Fitting a nanobody to a helical surface of an Arcanobacterium YlxR protein

How does a binder grip a surface made largely of small side chains? This site on a YlxR domain-containing protein from Arcanobacterium offers helices rich in alanine, valine and serine, a neighboring polar loop and a few charges. Small side chains provide little to wrap around, and they leave backbone exposed that needs hydrogen-bond partners if it is buried.

Target sequence: MNMAGFRDRIMVRTCIGCRDKACRNELLRVVACNDGTVYPDPQASMQGRGAWIHPCSKCVAQAVKTSQFARAFKRPIANTGAVVAYVSDFVRSAQLCANNPMKAGREPMGTR

Starting nanobody: EVQLVESGGGLVQAGGSLRLSCVASGITIDDLILAWYRQPPGNERDWVATIYESSTYYADSVKGRFTVSRDNAKNTLYLQMNSLEPEDTATYYCWDFTNDIWGQGTLVTVSS

Modelled complex:
């Protein structure tokens, strides 16, 4: 494995949705506030305990459905809506602006 | 087989109102994360609104004018659109965020 593979292991985080490991550059950091609201932290700059999730509907839906935010932050979570809204907008908009559109990651053809 | 079918689109004058419906079959909507998107002519799909349980979230461009809601007994997602503007002209889609299933869309045309 080359040096890029070594750096990837160092910067690896676990997605709380699918529980797979990924480079932190491919994941969205999220932070819980004291009121139980979870916010997206795409710059990875907010203070506090963070968790990491793929910014896709599958991983976010899994995390909401199985209460993975509450587990990750070890506290009751009252509102994940800002994360859901961010990912909803990200899936539609960020593909046009991103330098790496294949990372958002599904086959564009809806029918075969 | 799971299907989402939108209805309620049509021609309306600026300042008017419409209510869109999205009827689900083959799945119950009770625990789903559901969303509305729209695709203006010649443009990409844009997120409009998302609902999960009692929480609702809106794109800035529609906040205060649109209301997403659902009726679990009718297995139906709604989008109430008020104070319509020509920029709201689009094909509106419902999306099962949880299972990544799209409806076929309903056309809304807002004229001056």
């Amino acid at each position: 494995m080359n040096m890029a593979g070594f750096r990837d292991r160092i910067m690896v985080r676990t997605c709380i949705g699918c529980r797979d490991k990924a480079c932190r550059n491919e994941l969205l950091r999220v932070v819980a506030c004291n009121d139980g609201t979870v916010y997206p932290d795409p710059q990875a700059s907010m203070q506090g305990r963070g968790a990491w999730i793929h910014p896709c509907s599958k991983c976010v839906a899994q995390a909401v459905k199985t209460s993975q935010f509450a587990r990750a932050f070890k506290r009751p979570i009252a509102n994940t809506g800002a994360v859901v809204a961010y990912v909803s907008d990200f899936v539609r908009s960020a593909q046009l602006c991103a330098n790496n559109p294949m990372k958002a990651g599904r086959e564009p053809m809806g029918t075969r | 087989e799971v299907q989402l079918v939108e209805s309620g689109g049509g021609l309306v004058q600026a300042g008017g109102s419409l209510r869109l419906s999205c009827v689900a079959s083959g799945i119950t909507i009770d625990d789903l994360i559901l969303a509305w998107y729209r695709q203006p002519p010649g443009n990409e799909r844009d997120w409009v609104a998302t609902i999960y349980e009692s929480s609702t979230y809106y794109a800035d461009s529609v906040k205060g004018r649109f209301t997403v809601s659902r009726d679990n007994a009718k297995n139906t997602l709604y989008l109430q659109m008020n104070s319509l503007e020509p920029e709201d002209t689009a094909t509106y889609y419902c999306w099962d965020f949880t299972n990544d299933i799209w409806g076929q869309g309903t056309l809304v045309t807002v004229s001056s």

All structures here are computed, and every gain or loss comes from a structure prediction model's rating of the interface, with nothing measured. Residues are numbered sequentially along each chain, with no antibody numbering scheme. The parent is the best design so far. At first that is the starting nanobody, which the model cannot place on the target with confidence.

Design 1. Problem: What do I33K in CDR1 and Y57E in CDR2 do? Both introduce charge, at positions whose contacts are still unknown. Solution: The pair is computed to be unfavorable. The pose stays uncertain, so no contact explains the loss, and neither substitution can be blamed alone.

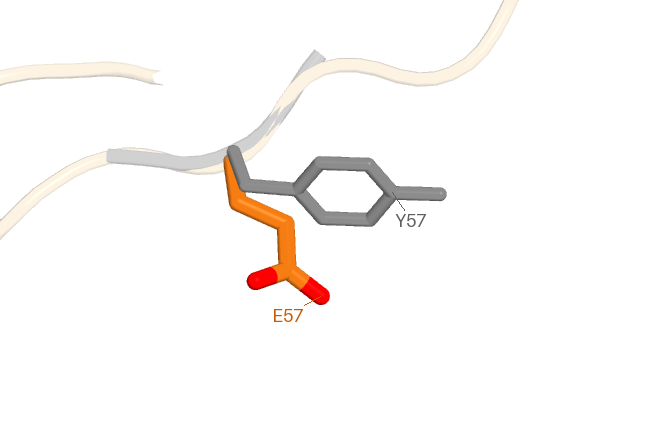
Y57E with the parent laid onto the new pose and no target residue near enough to draw; close-ups show old side chains in gray, new ones in orange and target residues in blue. Throughout, dashed lines are the polar contacts of just the one model drawn; only those that persist from model to model count as bonds in the text.

Design 2. Problem: How does Y57L fare? It keeps this CDR2 position hydrophobic but removes the ring and hydroxyl, whose partners are unknown. Solution: It scores below the parent. With neither complex reliably placed, we can only infer that tyrosine offers something leucine lacks.

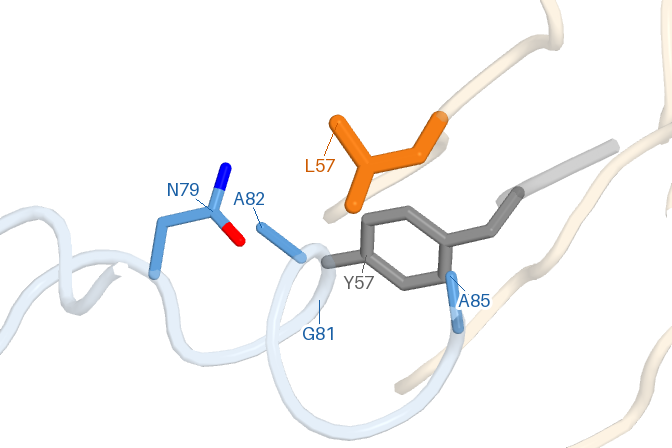
Y57L with target N79, G81, A82 and A85.

Design 3. Problem: What follows from F97P in CDR3, where the phenylalanine has no established contacts? Solution: The result is a predicted loss, and placement remains doubtful. Proline both removes the aromatic ring and restricts the backbone, and either could matter.

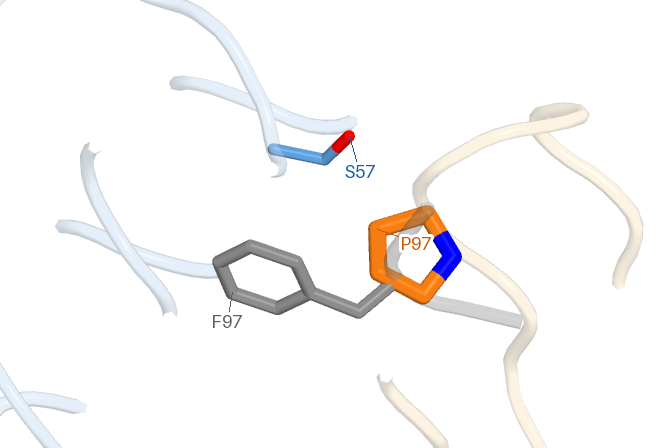
F97P with target S57, the parent laid onto the new pose.

Design 4. Problem: What happens with L32A in CDR1 and T98V in CDR3? One shortens a side chain and the other swaps a hydroxyl for a methyl, both without known contacts. Solution: Together they bring a predicted gain and become the parent. A credible pose emerges, with binder V98 grazing target A61 and K65, while binder A32 has no consistent partner. Valine may suit the alanine methyl and the lysine's hydrocarbon stem, but the credit cannot be divided between the substitutions.

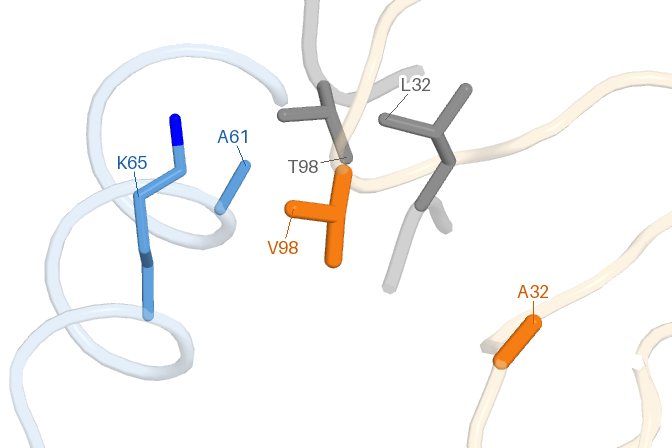
T98V and L32A with target A61 and K65.

Design 5. Problem: How does the interface respond to F97L? In the new parent, binder F97 rests against target S57, V60, A61, V84 and V87. Solution: Leucine scores below phenylalanine, and the pose becomes unreliable. This mostly nonpolar patch spans two helices, and a broad ring probably bridges them better than a smaller, branched side chain.

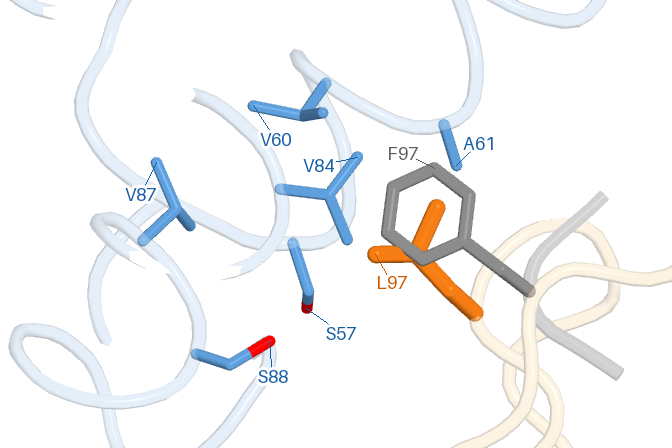
F97L with target S57, V60, A61, V84, V87 and S88.

Design 6. Problem: What does Y57Q do? Binder Y57 lies over target G81, A82 and A85 and hydrogen bonds to the backbone of A82. Solution: The predicted loss is large, with no dependable pose. Glutamine can form hydrogen bonds, but it probably cannot cover these small residues as a flat ring does.

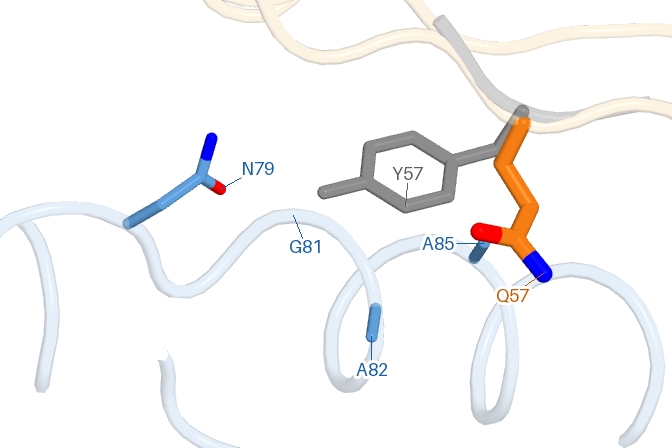
Y57Q laid onto the parent's pose, with target N79, G81, A82 and A85.

Design 7. Problem: What is the effect of F97S, which puts a small polar side chain where the ring meets target S57, V60, A61, V84 and V87? Solution: It is computed to be strongly unfavorable, and the model loses track of the pose. Serine likely leaves most of the hydrophobic patch uncovered.

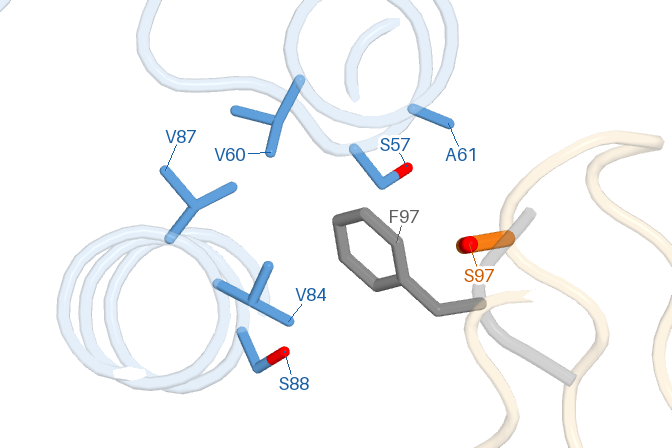
F97S with target S57, V60, A61, V84, V87 and S88.

Design 8. Problem: How do Y52F and Y57L fare together? These CDR2 tyrosines sit on adjacent ground, Y52 against target T80 and G81, and Y57 against G81, A82 and A85. Solution: The design scores far below the parent and cannot be placed confidently. Leucine cannot make the hydrogen bond to target A82, and Y57L has already scored poorly alone, so this says little about F52.

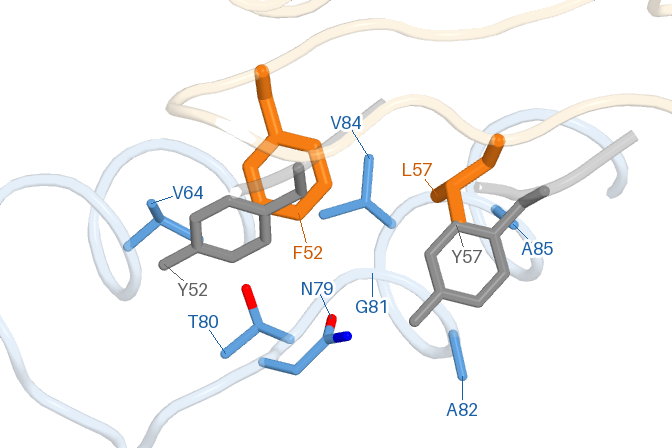
Y57L and Y52F with target V64, N79, T80, G81, A82, V84 and A85.

Design 9. Problem: What about Y52A, which removes the ring that leans on target T80 and G81? Solution: A large predicted gain makes this the parent. The pose shifts, and binder A52 only brushes target N79 and G81. The tyrosine may have been crowding this loop and helix start, keeping the rest of the nanobody from settling. A residue can touch the target and still be in the way.

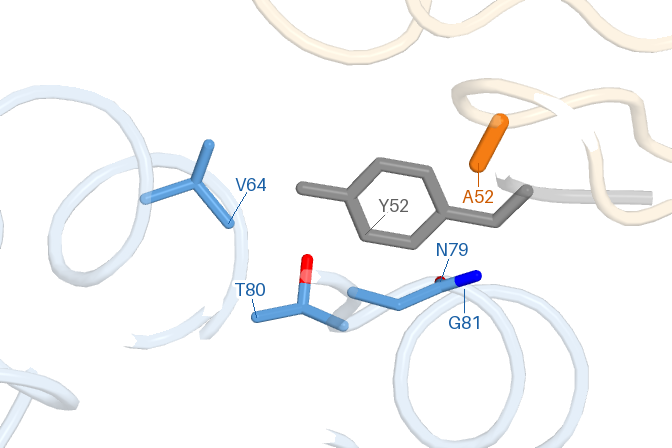
Y52A with target V64, N79, T80 and G81.

Design 10. Problem: In the shifted pose, what does Y57N do? Binder Y57 still covers target G81, A82 and A85 and bonds to the A82 backbone. Solution: Asparagine is computed to be highly unfavorable, leaving the placement uncertain. Its short amide probably supplies neither the reach nor the surface of tyrosine.

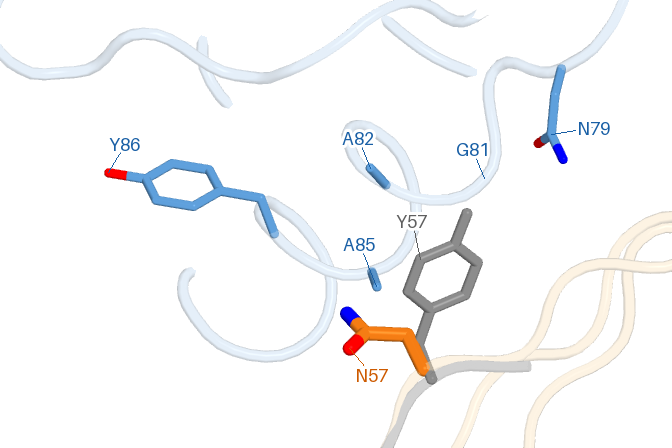
Y57N laid onto the parent's pose, with target N79, G81, A82, A85 and Y86.

Design 11. Problem: How does Y57L behave in this parent, replacing the same ring over target G81, A82 and A85? Solution: It scores far lower, with no trustworthy pose. Hydrophobicity alone seems insufficient here, since leucine is not flat and has no group to bond with the backbone.

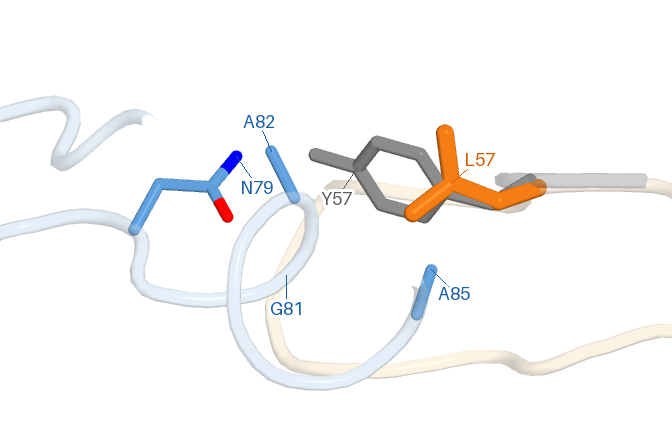
Y57L with target N79, G81, A82 and A85.

Design 12. Problem: What comes of T50D with Y57F, both in CDR2? Binder T50 lightly touches target V84 and S88, while Y57 has its packing and its bond to target A82. Solution: The pair gives a large predicted loss and an unresolved pose. Phenylalanine keeps the ring but lacks the hydroxyl, and aspartate may put a charge beside target V84. Either could be costly, so the hydroxyl's value is not isolated.

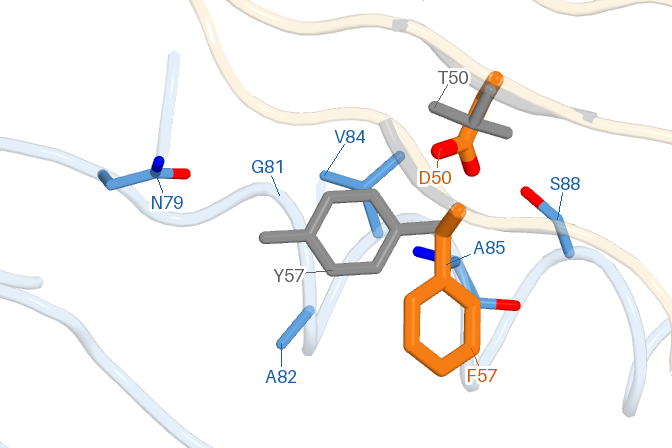
Y57F and T50D laid onto the parent's pose, with target N79, G81, A82, V84, A85 and S88.

Design 13. Problem: How does E53R combine with Y57L? The first reverses a CDR2 charge that skims target A78 and N79, and the second replaces the ring over G81, A82 and A85. Solution: The combination scores far below the parent, without a reliable placement. Y57L alone does as much, so arginine evidently does not rescue it, and its own effect is unknown.

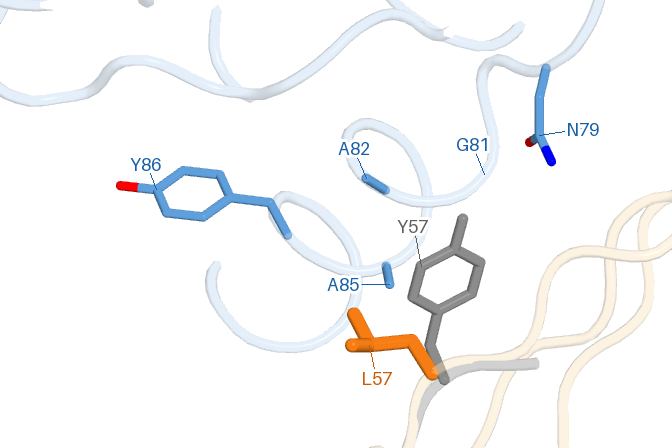
Y57L laid onto the parent's pose, with target N79, G81, A82, A85 and Y86.

Design 14. Problem: What does Y57K do, offering a long chain and an amine in place of the tyrosine bonded to target A82? Solution: The predicted loss is again large, and the pose is in doubt. A flexible, charged side chain is likely a poor match for uncharged glycine and alanines.

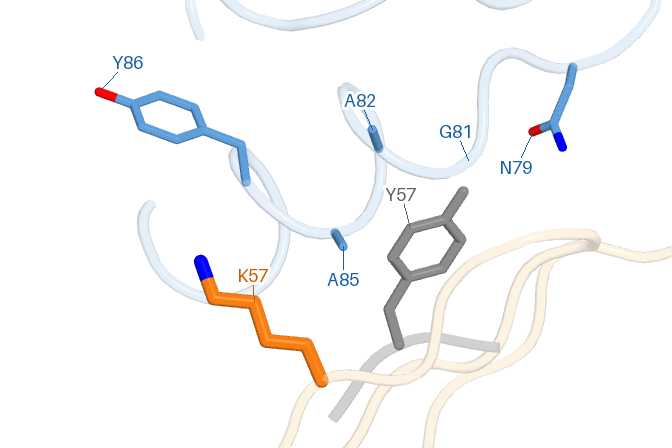
Y57K with target N79, G81, A82, A85 and Y86.

Design 15. Problem: How do S55I in CDR2 and F97W in CDR3 fare? Binder S55 hydrogen bonds to target N79, and F97 sits on target S57, V60, A61, V84 and V87. Solution: They are computed to be strongly unfavorable, and no convincing pose remains. Isoleucine has no hydroxyl to offer, and tryptophan may be too bulky for the patch, but the two effects cannot be separated.

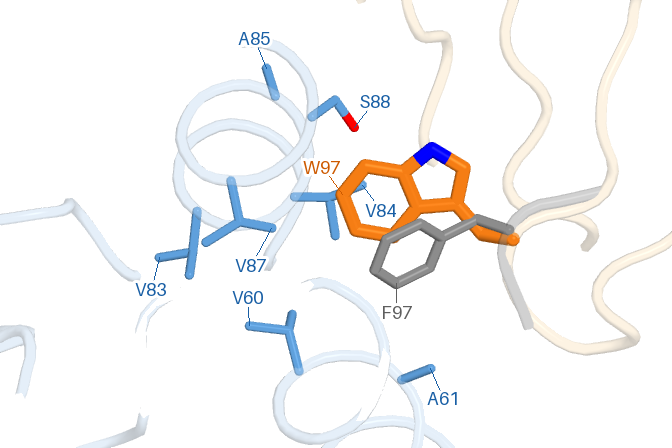
F97W laid onto the parent's pose, with target V60, A61, V83, V84, A85, V87 and S88.

Design 16. Problem: What happens with V98H and D100N in CDR3? Binder V98 now presses against target K65, while D100 has no lasting contact. Solution: This design scores well below the parent, a large drop that leaves the pose uncertain. Histidine may fit the lysine's stem less well than valine. Losing the aspartate could also alter the loop's shape or charge.

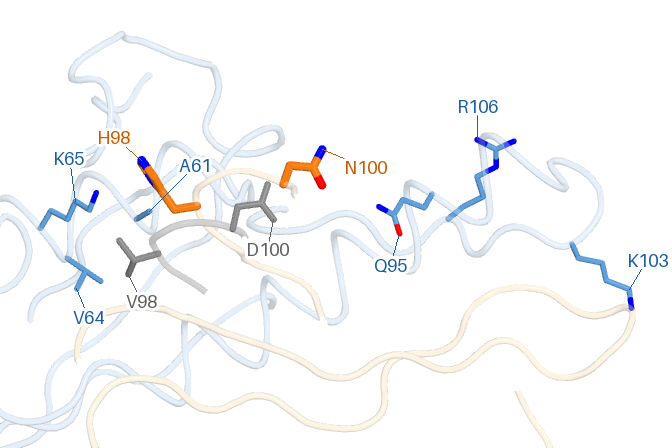
V98H and D100N with target A61, V64, K65, Q95, K103 and R106.

Design 17. Problem: What is the effect of F97L with D100Y? One shrinks the side chain spanning the two target helices, and the other adds a ring at a position with no regular partner. Solution: A large predicted loss follows, with no secure placement. F97L scores poorly by itself in an earlier parent, and the added tyrosine apparently fails to compensate.

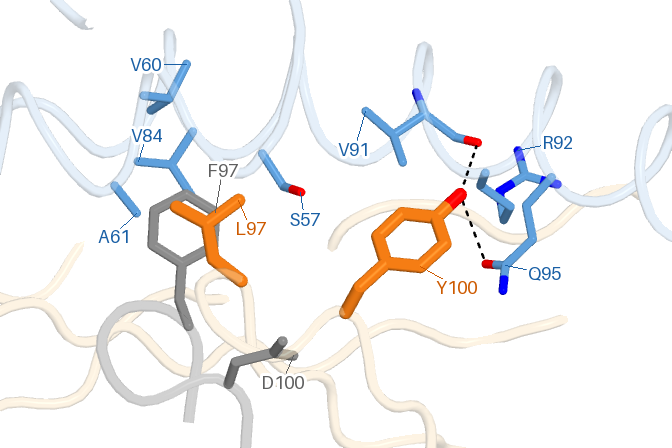
F97L and D100Y with target S57, V60, A61, V84, V91, R92 and Q95.

Design 18. Problem: What does W95V do at the base of CDR3, where the tryptophan makes only glancing contact with target S57 and S88? Solution: It brings a large predicted gain and is carried forward. Binder V95 has no consistent target contact, and as the pose shifts, binder Y37 loses its hydrogen bond to the target S88 backbone and F97 leaves target V87. These losses do not explain the gain. Removing bulk may let CDR3 or the whole binding face seat more comfortably.

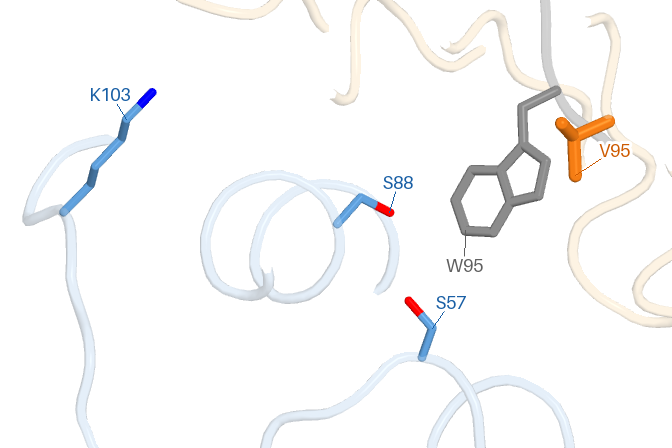
W95V with target S57, S88 and K103.

Design 18 is the best overall. It carries L32A, Y52A, W95V and T98V, scores far above the start and has a confidently predicted interface.

Final nanobody: EVQLVESGGGLVQAGGSLRLSCVASGITIDDAILAWYRQPPGNERDWVATIAESSTYYADSVKGRFTVSRDNAKNTLYLQMNSLEPEDTATYYCVDFVNDIWGQGTLVTVSS

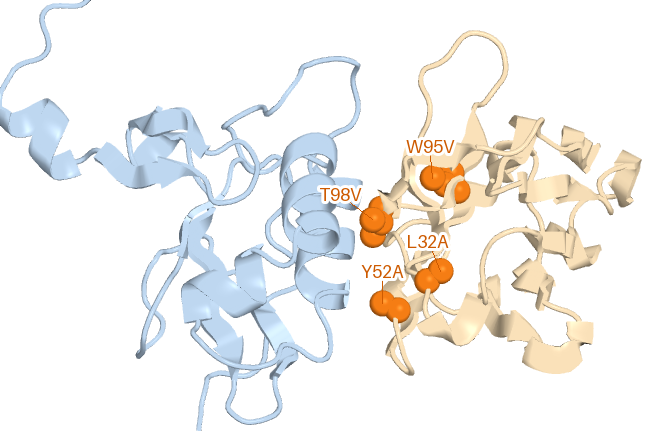
The final complex, with the target in pale blue, the binder in pale orange and the side chains that differ from the start as orange spheres.

What does this target want from a binder? The predictions favor two aromatic anchors. Binder Y57 covers target G81, A82 and A85 while bonding to the A82 backbone, and binder F97 bridges two helices at target S57, V60, A61 and V84. Every design that replaces either scores lower, although the aromatic alternatives appear only alongside other substitutions.

Around these anchors, the model places nonpolar side chains on the helices: binder V98 against target V64 and K65, I33 on V84, and framework W47 on A85, S88 and D89. Polar groups complete the interface, with binder S55 bonding to target N79, E53 resting against that same residue, and framework Y37 hydrogen bonding to target S88. These supporting roles are modelled but not tested one at a time.

The predictions disfavor polar, charged or aliphatic stand-ins for the anchors, and they disfavor the original bulky rings at binder positions 52 and 95. Alanine and valine there give the two large predicted gains, which suggests keeping the rings that fit these helices and giving them room to settle.